Student: The target is complement C1q-like protein 4 from Ostreidae, possibly just one domain of it.

Target sequence: MCRILINNIAVPGTSESFQEPVIFHSYLSNNSPPNLGTHHVIAFDAIPINKGNGYHHDNGIFEAPRPGTYVFFWTINTYPRGYIRTELVVNGNVISSGVTDSHADDGIMSGTNVAIADLVTGDHVYVRLRHTAINYIYSNAEGRSTFSGWLLH

Starting binder: MKLNLSGYSDDELQRLYDIAVANLKLIDAGGEPKANAFWDAMRARNPGGDIDDVAAEILAEIQRRQ

Computed backbone of the complex, before any changes:
Amino acid sequence: MCRILINNIAVPGTSESFQEPVIFHSYLSNNSPPNLGTHHVIAFDAIPINKGNGYHHDNGIFEAPRPGTYVFFWTINTYPRGYIRTELVVNGNVISSGVTDSHADDGIMSGTNVAIADLVTGDHVYVRLRHTAINYIYSNAEGRSTFSGWLLH
Amino acid sequence: MKLNLSGYSDDELQRLYDIAVANLKLIDAGGEPKANAFWDAMRARNPGGDIDDVAAEILAEIQRRQ
């Protein structure tokens, strides 16, 4: 509680009423299975943060609990000699895409993508493969593949 | 899609994989695959399928042999 003092009399600070945050952070606990196919929805199984309970790890879909402008980030790591193309999809419509390319390297490559979308309650948002994944999506304690988002306002 | 990759050596599979990804990147950039007799012979034995599926299957076979 914020308090403002005037002439040594405590005036209660305005306790601004605000809605609870909507924010999730998710990641793949392990490398993906091999040969994930075109349009496969990536289900990020670990959810250390899920305020507003919008993210569903079993199918990889974020369901917007409130209307507003949302920011989404997703990071896709490639296993060596991989080539992974992804899309951010809102209610079946692709609104952004990314590519992470390690095809010529024996090392891991990381690609982070951002998208901003106006959503209404119940809108579905997910990361899917644009085409068949070439190699695994790499994810472990040294480098997580992630999907995160939050309501801006 | 399953490719018939019988008869290719490990080195030949690696060559096929390198060609497949190079061609996929050309296509992704709006270009055309380069002519390549070794690749074309493999494709004649394995008609159909998107090049991204073909590339993934070649790599999967390389990995299965390891």
């Amino acid at each position: 509680m914020c308090r403002i003092l005037i002439n040594n009399i405590a005036v209660p600070g305005t306790s601004e009423s605000f809605q609870e945050p909507v924010i999730f952070h998710s990641y793949l606990s392990n490398n993906s299975p091999p040969n994930l196919g075109t349009h496969h929805v990536i289900a990020f199984d670990a959810i250390p943060i899920n305020k507003g309970n919008g993210y569903h790890h079993d199918n990889g879909i974020f369901e917007a609990p409130r209307p507003g402008t949302y920011v989404f980030f997703w990071t896709i790591n490639t296993y060596p000699r991989g080539y992974i193309r992804t899309e951010l999809v809102v209610n079946g419509n692709v609104i952004s895409s990314g590519v992470t390319d390690s095809h010529a390297d024996d090392g891991i490559m990381s690609g982070t993508n951002v998208a901003i979308a106006d959503l209404v309650t119940g809108d579905h948002v997910y990361v899917r493969l644009r085409h068949t994944a070439i190699n695994y999506i790499y994810s472990n304690a040294e480098g997580r593949s992630t999907f995160s988002g939050w309501l801006l306002h | 899609m399953k490719l018939n990759l019988s008869g290719y050596s490990d080195d030949e599979l690696q060559r096929l994989y390198d060609i497949a990804v190079a061609n996929l990147k050309l296509i992704d950039a709006g270009g055309e695959p380069k002519a390549n007799a070794f690749w074309d012979a493999m494709r004649a034995r394995n008609p159909g399928g998107d090049i991204d599926d073909v590339a993934a299957e070649i790599l999967a076979e390389i990995q299965r042999r390891q």

Tutor: All structures and binding outcomes here are computed rather than measured, with designs compared by a model's interface score.

Student: What does Y17R+K25R do in the binder's first helix?

Tutor: It is inferior to the starting design by the score. Binder Y17 hydrogen-bonds to the backbone of target R81 and packs against target I134. Binder K25 forms a salt bridge with target D101, lies against target Y83 and H103, and hydrogen-bonds to that histidine. The variant has no reliable pose, so its contacts are unknown. Arginine at 17 may be repelled by target R81, but either mutation could be responsible.

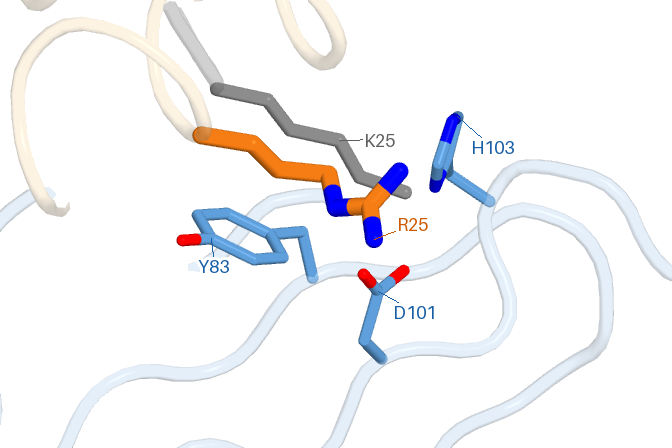
K25R beside target Y83, D101 and H103, with the old side chain gray, the new one orange and target residues blue. Throughout, dashed lines are the polar contacts of just the one model drawn; the description keeps to bonds found in a majority of the models.

Student: What about D52L+Q63S, in the third helix?

Tutor: This is expected to be a weaker binder than the start. Binder D52 hydrogen-bonds to target H131 and the backbone of target T132, while binder Q63 hydrogen-bonds to target N135. Leucine's side chain cannot make such bonds, and serine may be too short, though the model settles on no placement that would confirm this.

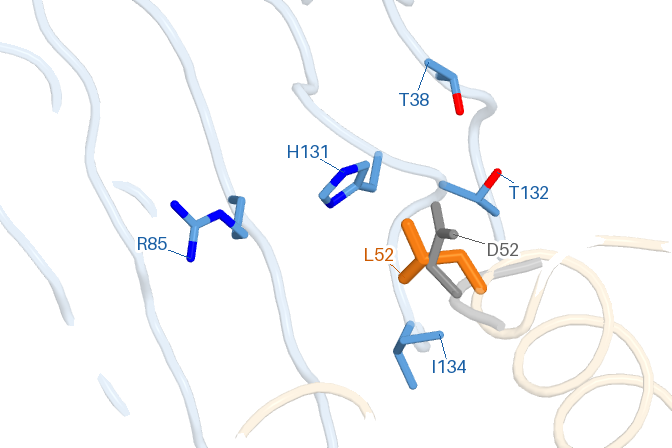
D52L with target T38, R85, H131, T132 and I134.

Student: And two leucines, Q14L+K25L?

Tutor: By the score, the pair is inferior, and its pose is uncertain. Binder Q14 only grazes target R81, so I suspect K25L more. Leucine keeps a hydrocarbon surface but gives up the charge that pairs with target D101.

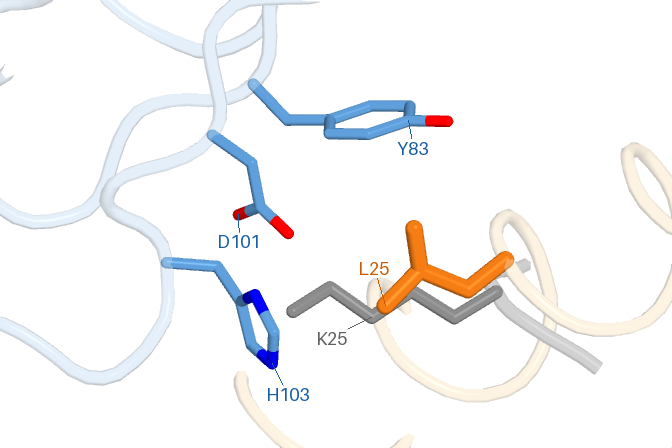
K25L near target Y83, D101 and H103.

Student: How does D52E+D53Y compare?

Tutor: We expect a weaker binder than the start. Both original aspartates hydrogen-bond to target T132, in a loop. Glutamate keeps the charge but carries it farther out, and tyrosine adds a bulky ring. Either might disturb the fit, but no dependable pose shows how.

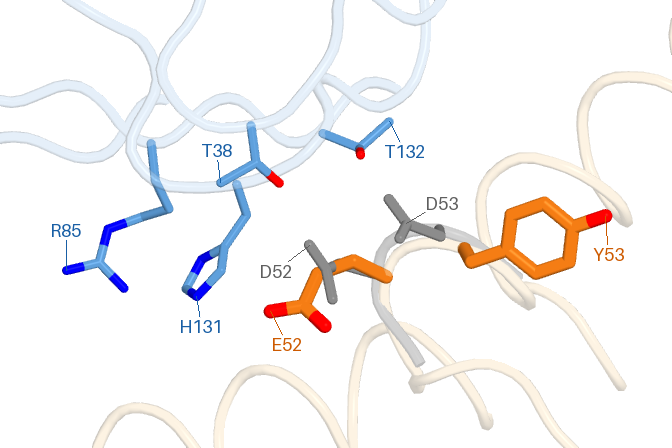
D52E+D53Y alongside target T38, R85, H131 and T132.

Student: What happens with A56L alone?

Tutor: It is inferior by the score. Binder A56, in the third helix, rests against target I134. Leucine would seem to suit that hydrophobic neighbor, yet the model cannot place the variant confidently. I infer that there is too little room for a side chain that long.

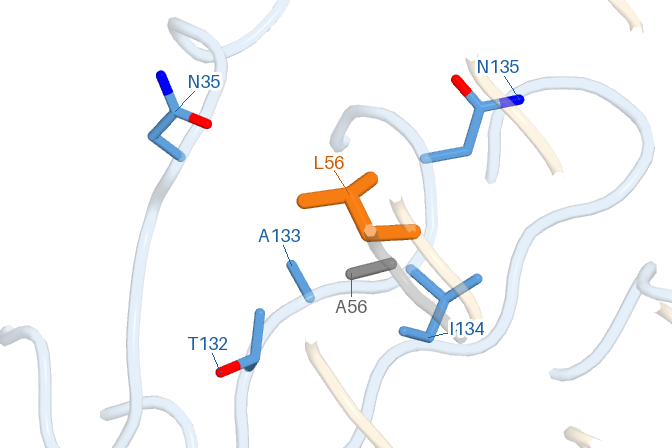
A56L among target N35, T132, A133, I134 and N135.

Student: What comes of L24E+D28N+D52F+Q66R?

Tutor: The prediction is a weaker binder, with no trustworthy pose. In the first helix, binder L24 packs against target strand residues Y83 and R85, while binder D28 hydrogen-bonds to the former and forms a salt bridge with the latter. The variant puts a charge in that packing site, neutralizes position 28 and removes the hydrogen-bonding side chain at 52. Binder Q66, at the chain's end, has no lasting contact to lose. The effects cannot be separated.

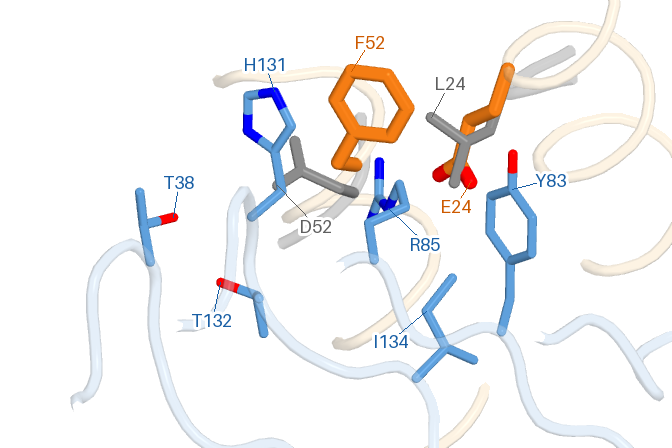
D52F and L24E with target T38, Y83, R85, H131, T132 and I134.

Student: And K25Q+D52E+A55L+Q66R?

Tutor: That variant is also inferior to the start by the score. Glutamine cannot keep the salt bridge to target D101, and leucine may crowd target I134, which the small binder A55 touches. With the aspartate at 52 lengthened too, and the pose unresolved, these remain possibilities.

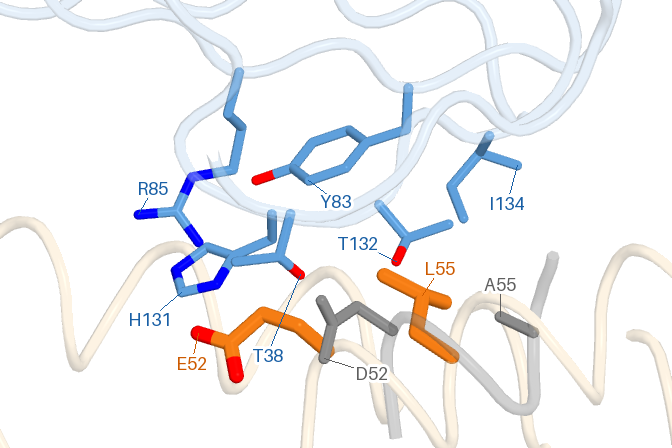
D52E and A55L near target T38, Y83, R85, H131, T132 and I134.

Student: What does V21Q+D28K give?

Tutor: It is expected to be a weaker binder. Binder V21, in the first helix, packs on target H103, and glutamine is longer and more polar. Lysine at 28 reverses the charge facing target R85, plausibly turning attraction into repulsion. That reasoning rests on the old contacts, as the variant finds no convincing position.

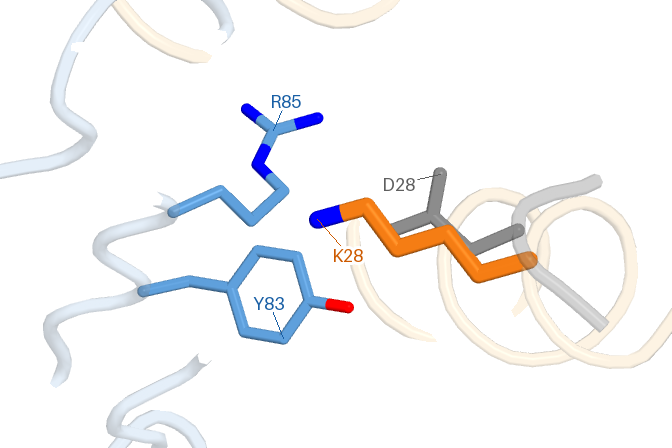
D28K near target Y83 and R85, with the variant overlaid on the earlier design's pose.

Student: How about D28S+D52E+L59I+Q66A?

Tutor: The score marks it as inferior, again without a reliable pose. Serine forfeits the salt bridge with target R85. Binder L59, in the third helix, lies against target I134 and N135, and isoleucine branches differently. D52E has now appeared in three inferior variants, but always in company, so its own cost is unknown.

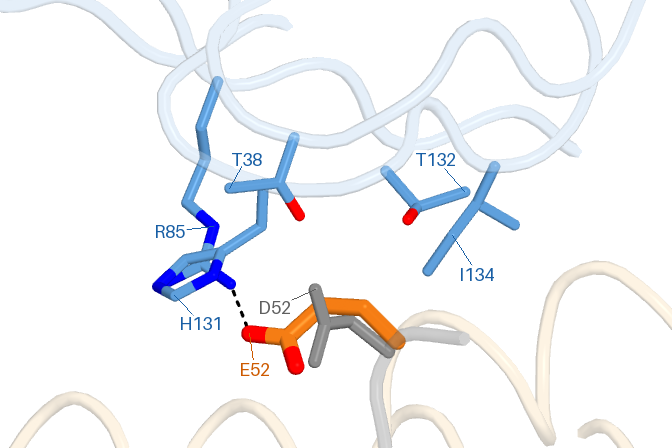
D52E beside target T38, R85, H131, T132 and I134.

Student: What if the only mutation is Y17G?

Tutor: A weaker binder is expected. Glycine removes both the ring against target I134 and the hydroxyl available to the backbone of target R81, and it can destabilize a helix. The pose becomes uncertain, and this variant cannot tell us which loss matters most.

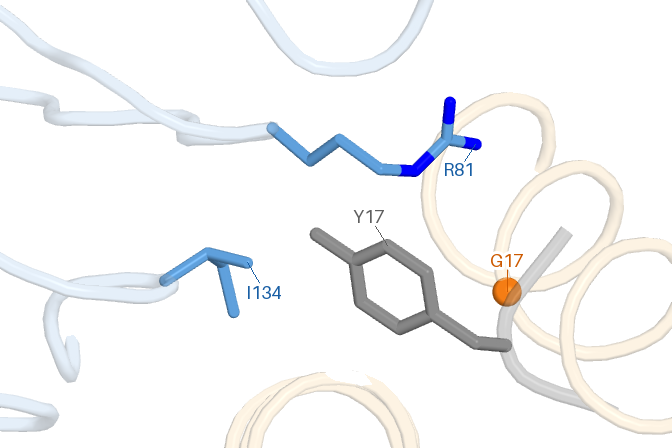
Y17G with target R81 and I134.

Student: And D53F on its own?

Tutor: It is about level with the start by the score. The hydrogen bond to target T132 goes, and phenylalanine hardly reaches that residue. Elsewhere, binder L24 trades packing on target R85 for target H131, binder D28 gains contacts with both, and binder K25 stops packing on target H103. The bond from position 53 seems dispensable, but the starting design remains the best design so far.

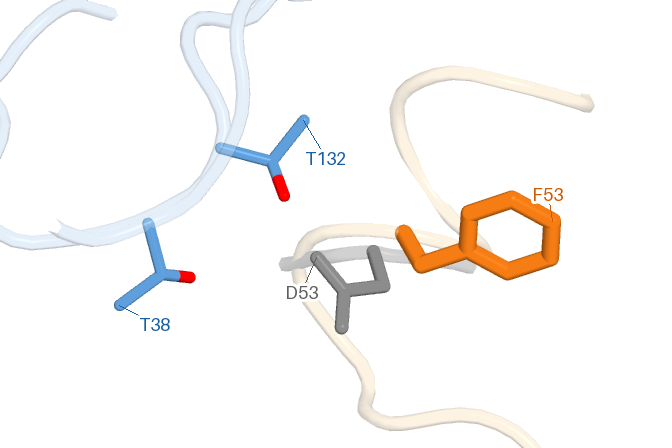
D53F next to target T38 and T132.

Student: What does Y17F do?

Tutor: This variant is expected to be a stronger binder, and becomes the best design so far. Removing the hydroxyl ends the hydrogen bond to the backbone of target R81, but the ring now packs against that residue as well as target I134. Arginine has a hydrocarbon stem that a ring can lie along. Taken with Y17G, this suggests that the ring is the useful part.

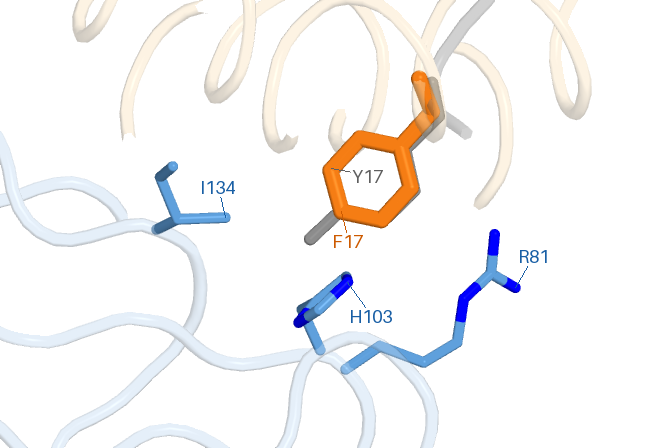
Y17F among target R81, H103 and I134.

Student: Keeping F17, what about Q14D+V21I+L24I+A56V?

Tutor: It is far superior to the Y17F design by the score, so all four mutations carry forward. At binder position 14, a hydrogen bond to target R81 becomes a salt bridge, and binder D18 gains one with the same arginine. Binder V21 touched only target H103, whereas I21 also reaches target Y83 and I134. Binder I24 keeps leucine's contact with target Y83.

Binder V56 packs against target N35, as alanine does in the Y17F design, so compact valine may fit where leucine seemed too long. Hydrogen bonds are lost from binder D28 to target Y83, and from binder D52 and D53 to target T132. Broader packing and charge pairing may outweigh those losses, though no single mutation can take the credit.

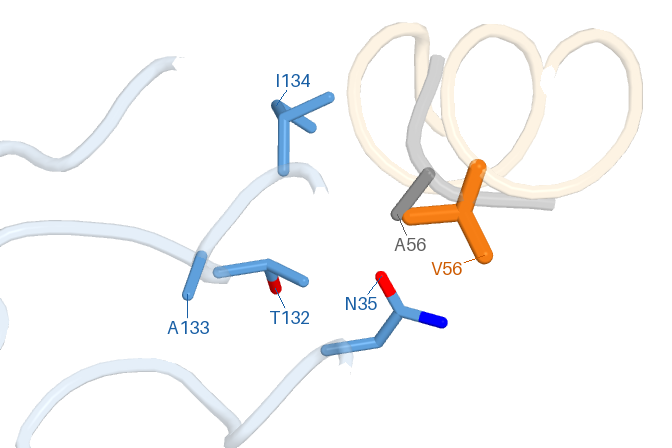
A56V with target N35, T132, A133 and I134.

Student: From there, how does D14E+F17Y+D18F+L59D fare?

Tutor: It is expected to be a much weaker binder than the best design so far. Binder E14 keeps the salt bridge with target R81. Tyrosine at 17 regains its backbone hydrogen bond but loses the contact phenylalanine has with target H103. Binder F18 touches that histidine, giving up aspartate's bridge to target R81. Binder D59 gains a bridge to the arginine but loses leucine's packing on target R81 and N135, while binder D28 recovers its bond to target Y83.

Lost packing may contribute, and the direction agrees with the earlier tyrosine comparison, but the contacts do not clearly explain so large a drop.

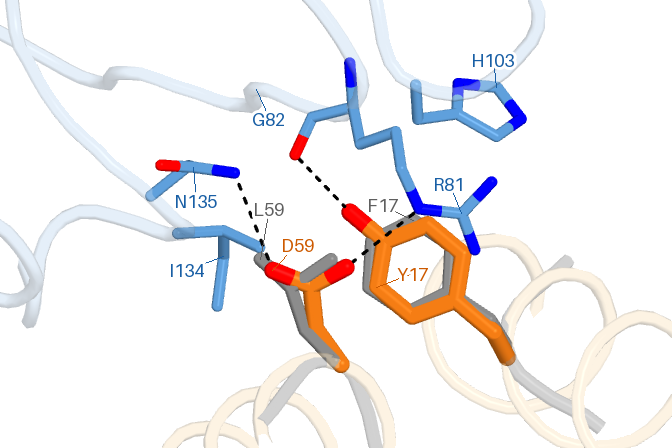
F17Y and L59D near target R81, G82, H103, I134 and N135.

Student: What about K34T+L59E instead?

Tutor: This one is superior by the score and becomes the best design so far. Binder position 34 sits in a loop, with no persistent target contact before or after. Binder E59 keeps leucine's packing on target R81 and N135, adding a salt bridge to the first and a hydrogen bond to the second. Binder D14 and D18 lose their bridges to that arginine, while binder I62 now packs on it, and binder I24 and A55 gain contact with target I134.

Glutamate is one carbon longer than aspartate, which may let it pack and pair charges at once. L59E is the likelier cause, although it is not isolated from K34T.

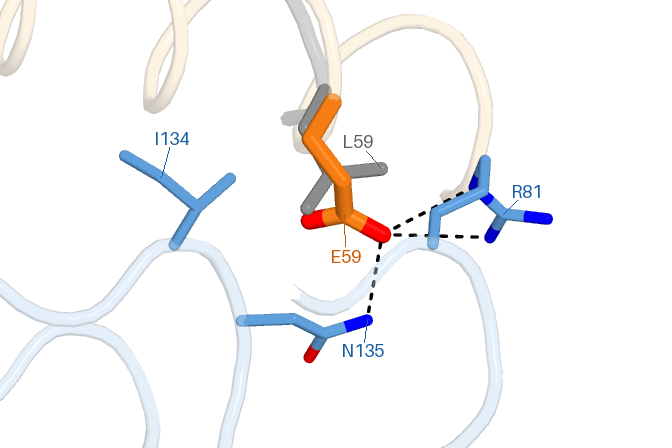
L59E beside target R81, I134 and N135.

Student: With those kept, what does F17Q+K25S+D52N+A55I do?

Tutor: The expectation is a far weaker binder, with no dependable pose. It removes the ring touching target R81, H103 and I134, and the lysine paired with target D101. Binder D52 by now forms a salt bridge with target R85, which neutral asparagine cannot keep. Isoleucine at 55 may also crowd target I134. Any of these could contribute.

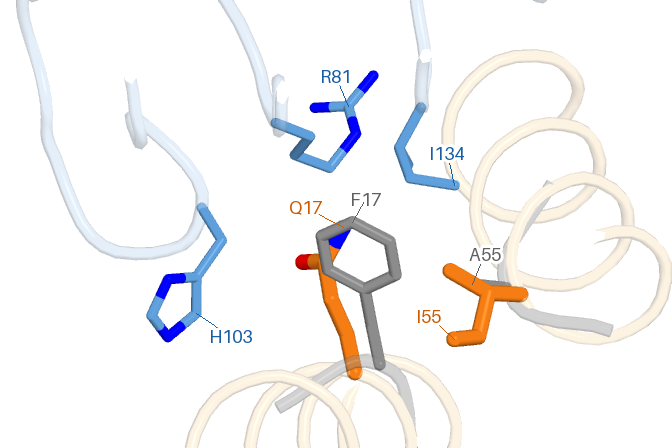
F17Q and A55I near target R81, H103 and I134, with the variant overlaid on the earlier design's pose.

Student: And D18G+K25N+D28A+E59H?

Tutor: By the score it is far inferior to the best design so far. Binder D18 only brushes target H103, though glycine could loosen the helix. The other mutations remove the charges paired with target D101, R85 and R81, and histidine is usually neutral. The model cannot place this variant reliably, so lost charge pairing is a plausible but unconfirmed explanation.

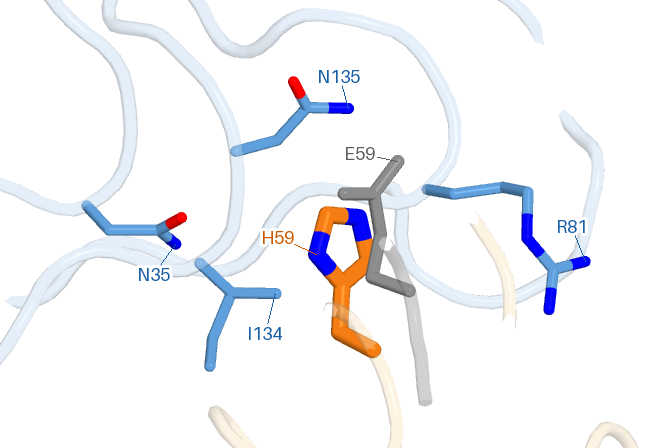
E59H with target N35, R81, I134 and N135.

Student: Which design comes out best overall?

Tutor: The one carrying Q14D+Y17F+V21I+L24I+K34T+A56V+L59E. It is expected to be a far stronger binder than the start, and its interface is predicted with confidence.

Final sequence: MKLNLSGYSDDELDRLFDIAIANIKLIDAGGEPTANAFWDAMRARNPGGDIDDVAVEIEAEIQRRQ

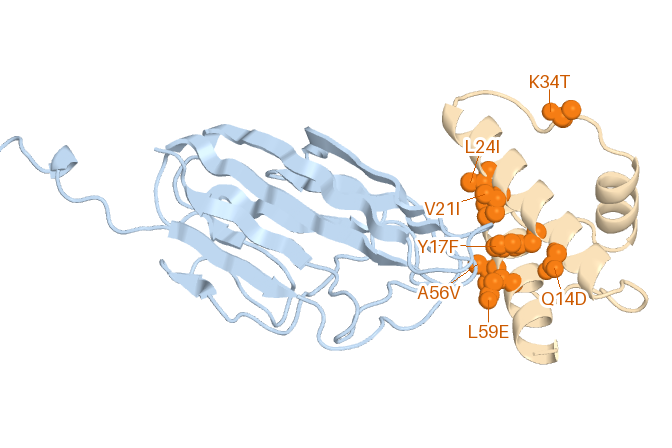
The final complex, with the target pale blue, the binder pale orange and side chains that differ from the start as orange spheres.

Student: So what does this target want from a binder?

Tutor: The predictions favor a hydrophobic face on the first helix. Binder F17, I21 and I24 together cover target Y83, H103 and I134, and the ring also lies against target R81. Phenylalanine over tyrosine at 17 is the one gain traced to a single mutation. On the third helix, they favor compact side chains, with binder A55 against target I134 and binder V56 against target N35.

Around that packing, they favor complementary charges: binder K25 for target D101, binder D28 and D52 for target R85, and binder E59 for target R81, with a hydrogen bond to target N135. Binder I62 packs on target R81 and binder Q63 hydrogen-bonds to it. Binder position 53 seems tolerant.

The predictions argue against glycine at binder position 17 and leucine at 56. Less certainly, because those mutations came in groups, they discourage polar replacements at 17, 21 and 24, bulk at 55, a short acid or histidine at 59, and replacing K25, D28 or D52, even with a like charge.